# A nanobody against the helix and strand surface of QueH

One phenylalanine of the target, epoxyqueuosine reductase QueH, offers a binder two things at once: an aromatic side chain to rest against and a strand backbone to pair with. Beside it runs a helix bearing both nonpolar and charged residues.

Target sequence: MSDKELLPQKEHSTHKEHSTGNEPRTGFQRPVLTLPNQADKLLLHSCCAPCSGEVMEAITASGIQYTIFFYNPNIHPQREYLIRKEENMRFAEKQGIPFVDADYDSDNWFERAKGMEWEPERGIRCTLCFDMRFERTALYAHEHGFSVISSSLGISRWKNMQQINQCGVTAASRYPGMTYWDYNWRKGGGSARMIDISKRERFYQQEYCGCIYSLRDTNKHRKAQGRDIIRIGTLYYGDNAASDNDATADKDQGDRG

Starting nanobody: QVQLVESGGGLVQAGGSLRLSCAASGFVFELYSMAWFRRAPGKEREFVAAIRSLLDRTYYTDSVKGRFTISRDHAKNTVSLQMNSLRPEDTAVYYCARQQILTPNFSIEDFDYWGQGTRVTVSA

In silico complex, binder last:
């Protein structure tokens, strides 16, 4: 999708767009944020570029020092993991923000997810996913002198924000003086700015949550709608990448049935 | 047991060429960005070149641009540094490193594992 279609033929006044019930996304004033407890730096877990774009811009615009922590053992296959990581890294590089490239750790994720292969979205498998990521984020924060952690996960309206926040609070509670910052990234125009930033930056569009079991369920849904299954890498590399998708997915799949 | 083992160092005349190699083991090589640093006598380690984990994008310090080429071989799990048009000021111990933190400056602190180094001496 070309961002040339955003074409600024929209030089017409934004005041009427706000008043027509179609709230112009660019008209939302970004709030000025401060960290809890007068902290001076933040460790931000990031899952993918589309979710992180607004969160990062809001934090940067508020003058907050921060570091991206990329730990996502839940993203499969490895090819999809690499694509999501690269997109996050290029945006962090563009913004001048330090980016921690933590280990993939997917074998550990599969070990901990045993018996949850058929759990529904937003259920106990998703709690495990959030717990694993926030446990590692809190550990890194403890080891590196961060007293506040947060995550871009909650900006997605398809995720349960209360579930995410509970996992974050639990992980932070393991270390005295550490706080999980549960700011609601969706409000104050955040969800709309997320969409605008994703178009502007031409971020890779995620087609499924991330794990192999979510990919399986998404493809079942697509087939029921008469849609093609997801081919890993096609939206990023084009048709040449599609020739390798099934082999990569089979190699990473840990289905025990 | 991440291991990085450099080889290919030696003595070479100014204007000559040398190829360094770094054998990587103990981790999934393709997932990580890699770099070469060097330490000249009496100086701190400095960044020379880096190669990203995806798309193999490369980065060079200004003093080596056009003379050095970093590359990687995913089948052999190696990173190489082709050094051409060598100068006496390229004399250093050259280190292979794995990048953990990506910042614009390629600081020593951004790299979590290092090799033992291979010595390069460029004579006038």

All structures and outcomes here are computed predictions, and no binding has been measured. Residues are numbered sequentially along each chain, without an antibody scheme.

In the starting design, Leu31 of CDR1 nestles among target Gln78, Tyr81, Leu82 and Tyr104. CDR2 faces the helix, where its Arg52 forms salt bridges with target Glu86 and Glu93, and its Arg57 with Glu86. In CDR3, the backbones of Gln100 and Leu102 pair with target Asp101 and Phe99, the phenylalanine above. Each variant is compared with the best design so far, called the template.

## CDR2 and its neighbours along the helix

As far as binding the target goes, S53R/Y59A/T103V is predicted to be strongly detrimental. In the template, binder Ser53 grazes target Lys85 and Met89, Tyr59 grazes target Glu93, and Thr103 rests on target Pro98. The variant cannot be placed reliably, so its contacts are unknown. An arginine might crowd or repel target Lys85, but no single swap can be blamed.

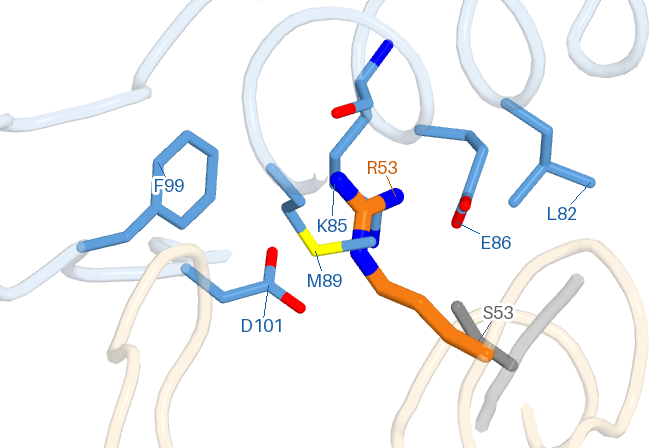
S53R laid onto the template's pose near target Lys85, Glu86 and Met89, with the old side chain gray, the new one orange and target residues blue. Only one of the repeated predictions is pictured each time, with dashes for its possible hydrogen bonds; the description keeps to bonds found in a majority of the models.

The sequence containing V28T/L55R is expected to bind much more tightly. Binder position 28 only brushes target Gln78, before and after. At position 55, leucine scarcely reaches target Tyr236, whereas arginine lies against it and forms a hydrogen bond. That longer, polar reach plausibly outweighs the nearby positive charge of target Arg90, although the swaps are not tested apart. Both enter the template.

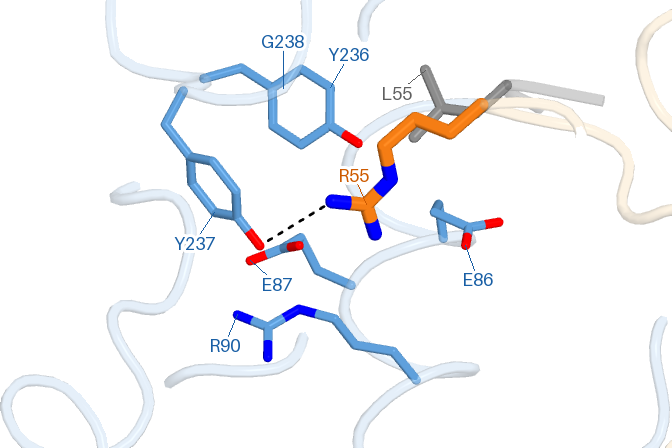
L55R beside target Arg90, Tyr236 and Tyr237.

The computed effect of Y32L/R55H/R57K on binding is negative. Binder position 32 stays peripheral, and His55 keeps both the packing and a hydrogen bond with target Tyr236. The clearest change is at binder position 57: arginine pairs with target Glu93 in the current template, while lysine finds no lasting partner. The lost salt bridge is a likely contributor.

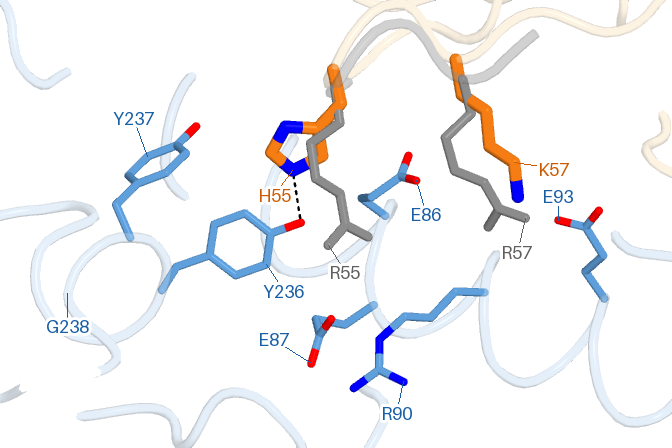
R55H/R57K with target Arg90, Glu93 and Tyr236.

Carrying L54I/T103S, the binder is predicted to be greatly impaired relative to the template. Binder Leu54 fits among target Leu82, Ile83, Glu86 and Tyr236, and Thr103 meets target Pro98. Isoleucine moves a branch closer to the backbone, and serine drops a methyl group. Either could spoil a close fit, but the variant gives no trustworthy arrangement in which to check.

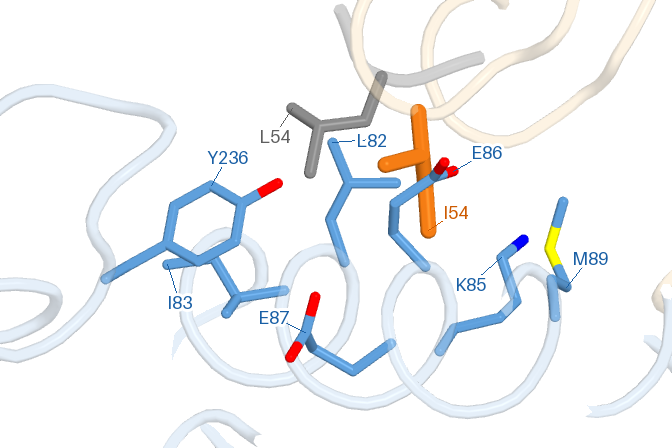
L54I overlaid on the template's pose among target Leu82, Ile83, Glu86 and Tyr236.

For modelled binding, E30D/S53L/R57D is highly detrimental. The shorter binder Asp30 loses the hydrogen bond to target Gln78. Binder Asp57 exchanges the salt bridge to target Glu93 for one to Arg90, but also brings negative charge near target Glu86. Binder Leu53 gains packing against target Lys85, Glu86 and Met89, and Arg55 against target Glu86, while Leu54 slips off target Tyr236. The new contacts apparently fail to make up for what is disturbed.

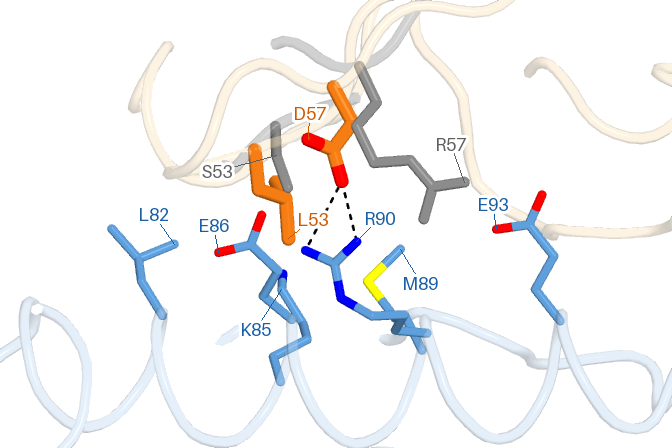
S53L/R57D facing target Glu86, Met89, Arg90 and Glu93.

With R52Y, the sequence is expected to bind far more loosely. Binder Arg52 forms a salt bridge with target Glu93, which the uncharged tyrosine hardly reaches. Because this swap stands alone, the cost belongs to position 52, and the missing charge pair is a reasonable explanation.

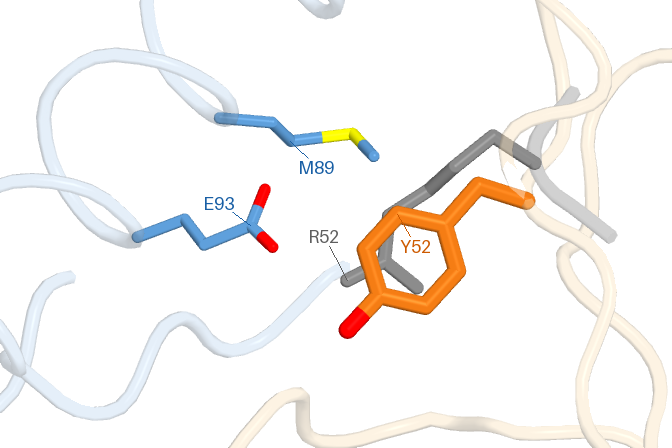
R52Y next to target Met89 and Glu93.

## Around target Met89 and Glu93

The predicted effect of L102R on binding is strongly negative. Binder Leu102 lies against target Met89 and Phe99 while its backbone pairs with Phe99. With arginine, no dependable complex emerges. A charged tip probably suits this largely nonpolar patch poorly, even with target Glu93 nearby.

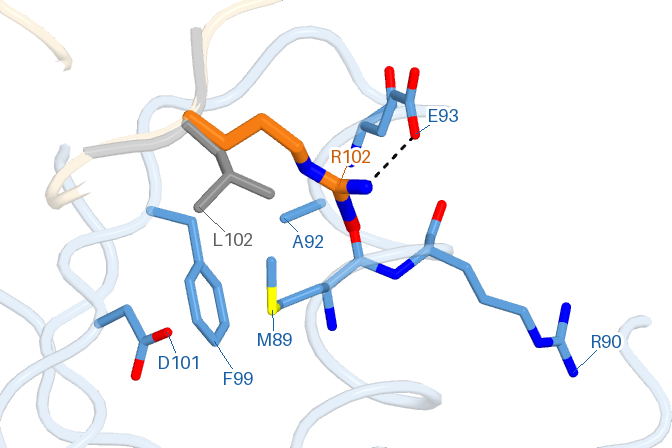
L102R with target Met89, Glu93 and Phe99.

Bearing R52K, the binder is severely impaired in modelled binding. Lysine keeps the positive charge that binder Arg52 presents to target Glu93, yet the variant's placement becomes uncertain. Taken with the tyrosine result, this suggests that the position needs more than charge, perhaps arginine's reach and its flat array of hydrogen bond donors.

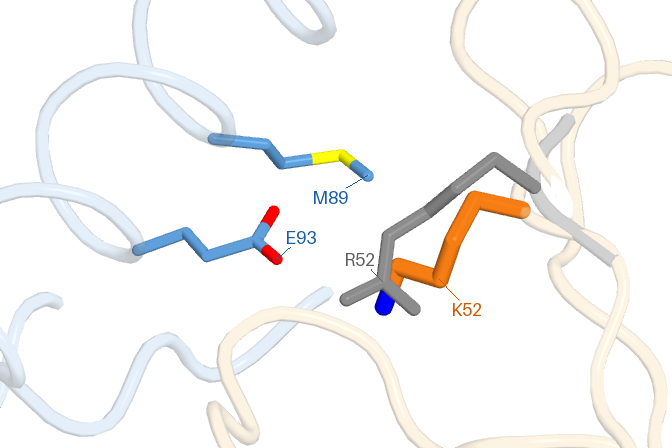
R52K superimposed on the template's pose beside target Met89 and Glu93.

## Packing surfaces across the three loops

Where binding is concerned, L54W is computed to be detrimental. Binder Trp54 stays against target Glu86 and adds a hydrogen bond to target Tyr237, but gives up leucine's packing with target Leu82, Ile83 and Tyr236. Binder Arg55 also stops lying against that Tyr236. The large ring seems to fit poorly and to disturb its neighbour.

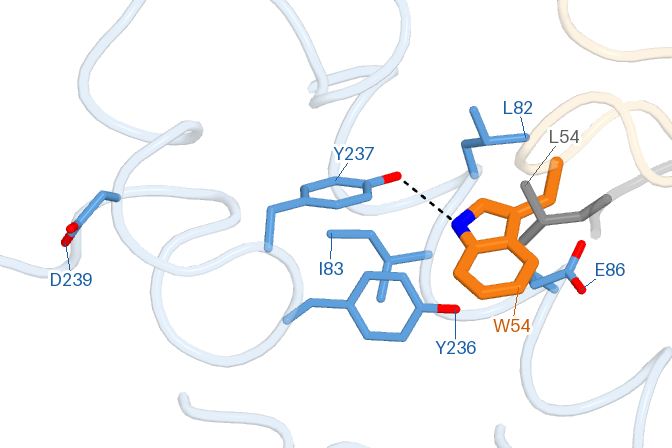
L54W among target Leu82, Glu86, Tyr236 and Tyr237.

The sequence containing L31G/I101V is predicted to bind more loosely. Binder Gly31 retains the backbone hydrogen bond to target Lys85 but has no side chain to set against target Gln78, Tyr81, Leu82 and Tyr104. Binder Val101 settles onto target Val100, which isoleucine only skims, and Arg57 gains a salt bridge to target Glu86. The emptied space at position 31 probably outweighs these gains.

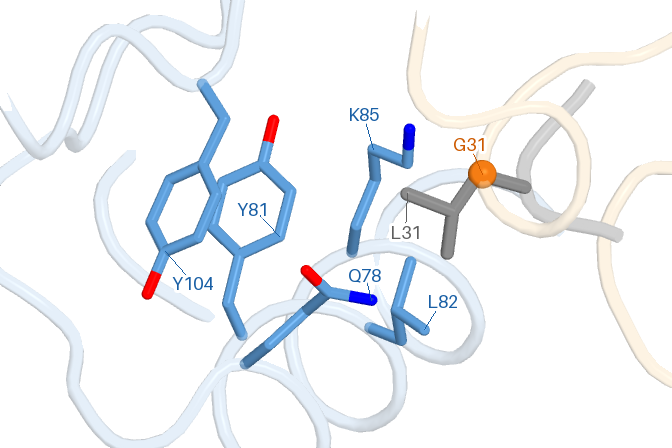
L31G surrounded by target Gln78, Tyr81, Leu82, Lys85 and Tyr104.

The effect of R52H/L102Y/T103M on computed binding is sharply negative. Binder Tyr102 preserves leucine's contacts and adds packing and a hydrogen bond with target Glu93, while Met103 still covers target Pro98. Binder His52, however, loses the salt bridge to target Glu93. Given the single swaps at position 52, that loss is the leading suspect, and tyrosine at 102 cannot be judged separately.

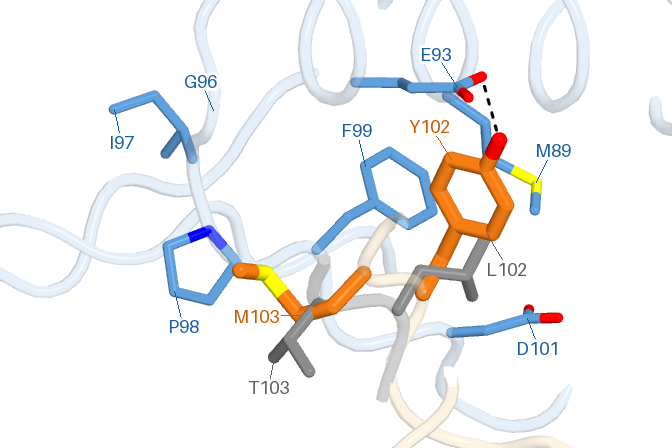
L102Y/T103M alongside target Met89, Glu93, Pro98 and Phe99.

Carrying L31H/L54F/I101Y, the binder is expected to hold the target much less well than the template does. Rings replace the closely packed binder Leu31 and Leu54, as well as Ile101, which lightly touches target Phe99, Val100 and Tyr140. Poor shape matching is plausible, but without a credible bound structure the contacts cannot settle the cause. The template still carries only V28T/L55R.

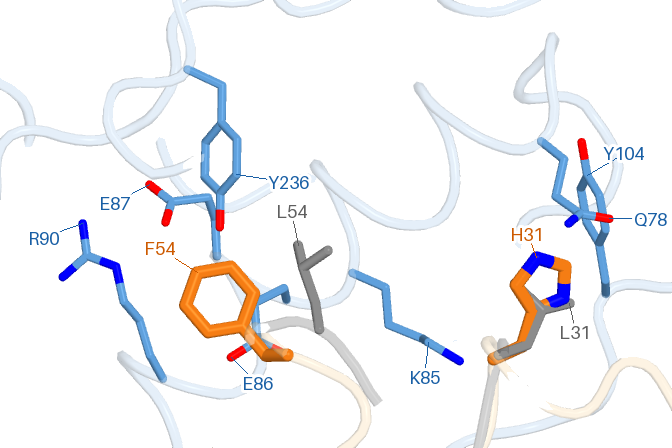
L31H/L54F laid onto the template's pose near target Gln78, Glu86, Tyr104 and Tyr236.

## CDR3 at the strand, CDR1 at the helix

As far as predicted binding goes, L102W is beneficial. Binder Trp102 keeps the backbone pairing with target Phe99, while its side chain packs against target Glu93 in place of Met89 and Phe99. Binder Arg52 also gains a salt bridge to target Glu86. The benefit may come from the broad ring, from that charge pair, or from both. L102W joins the template.

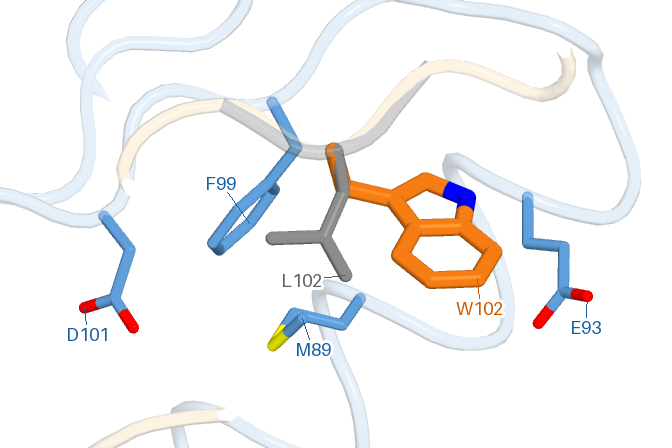
L102W beside target Met89, Glu93 and Phe99.

The sequence with T28N/W102K is modelled as binding far more loosely. Binder Thr28 has only a glancing contact with target Gln78, whereas Trp102 engages target Glu93 and Phe99. The variant has no reliable placement. Its resemblance to L102R points to positive charge at 102 as the problem, though T28N may contribute.

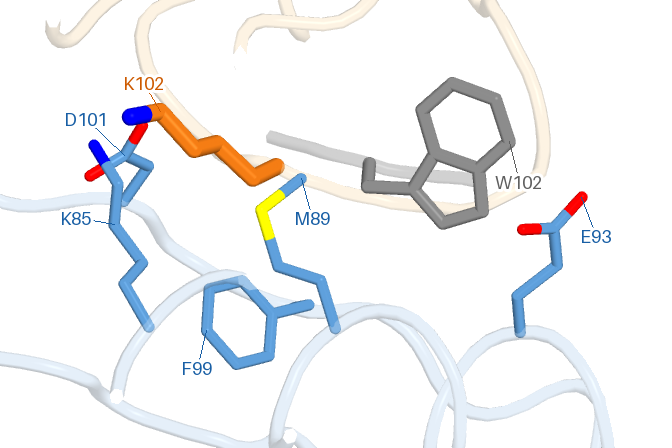
W102K overlaid on the template's pose with target Met89, Glu93 and Phe99.

The predicted effect of W102I/N105Q/I108V on binding is positive. Binder Ile102 keeps tryptophan's contact with target Glu93 and the backbone pairing, and restores packing against target Met89 and Phe99. Binder positions 105 and 108 make no persistent contact before or after. Meanwhile, binder Arg52 loses its bridge to target Glu86 and its packing with Met89, and binder Ile101 eases off target Val100. A better fit at 102 could explain the gain, but so could an indirect effect on loop shape. All three swaps enter the template.

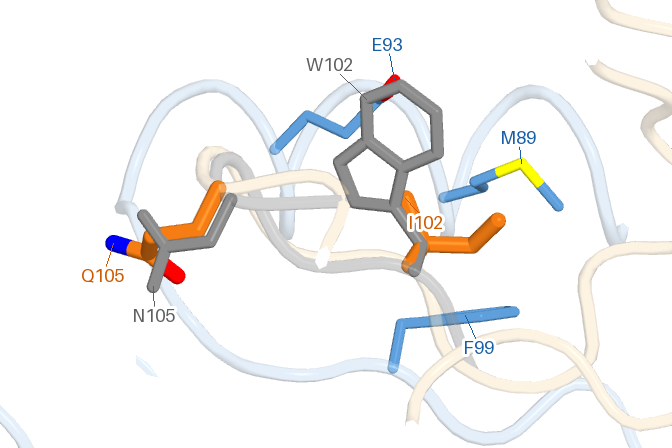
W102I/N105Q shown with target Met89, Glu93 and Phe99.

In terms of expected binding, L31T/I102V is strongly detrimental. Binder Val102 touches the same target residues as isoleucine. Binder Thr31 keeps the backbone bond to target Lys85 and most of leucine's partners, but no longer packs against target Tyr104. Both swaps remove nonpolar surface, although the modest contact changes do not fully explain so large a drop. Neither is kept.

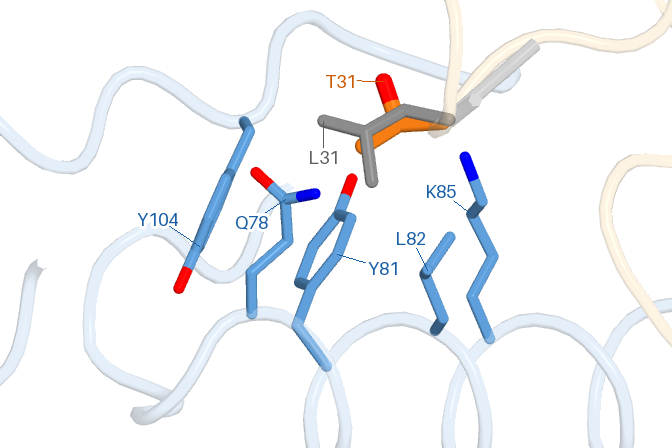
L31T among target Gln78, Tyr81, Leu82 and Tyr104.

## The whole interface

The best design of the series carries V28T/L55R/L102I/N105Q/I108V. It is predicted to bind far better than the start, and its interface is modelled with confidence.

Final sequence: QVQLVESGGGLVQAGGSLRLSCAASGFTFELYSMAWFRRAPGKEREFVAAIRSLRDRTYYTDSVKGRFTISRDHAKNTVSLQMNSLRPEDTAVYYCARQQIITPQFSVEDFDYWGQGTRVTVSA

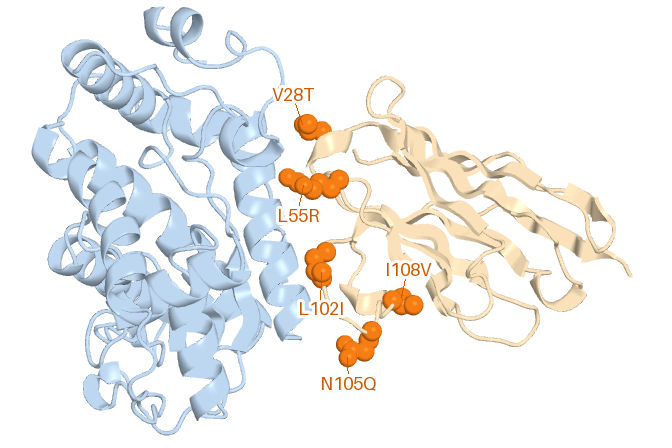
The final complex, with the target pale blue, the binder pale orange and side chains that differ from the start as orange spheres.

Along the target's helix, the predictions favor arginines in CDR2. In the final complex, binder Arg52 pairs with target Glu93, and Arg57 with target Glu86 and Glu93, while Arg55 packs and hydrogen bonds with target Tyr236. The evidence is cleanest at position 52, where even lysine is a poor substitute. Support for 55 and 57 comes from combined swaps.

For packing, they favor leucine at binder position 31, reaching target Tyr81 and Tyr104, and at 54, against target Leu82, Ile83 and Tyr236. At the strand, they favor backbone pairing from binder positions 100 and 102 to target Asp101 and Phe99, with Thr103 retained over target Pro98. Binder position 102 does best with a substantial hydrophobic side chain: tryptophan improves on leucine, and isoleucine appears in the best combination.

The predictions argue against replacing binder Arg52, putting positive charge at 102, shrinking Leu31 or placing a bulky ring at 54. They also caution against trading established packing or a salt bridge for a new hydrogen bond, and against assuming that a chemically similar residue is a harmless swap.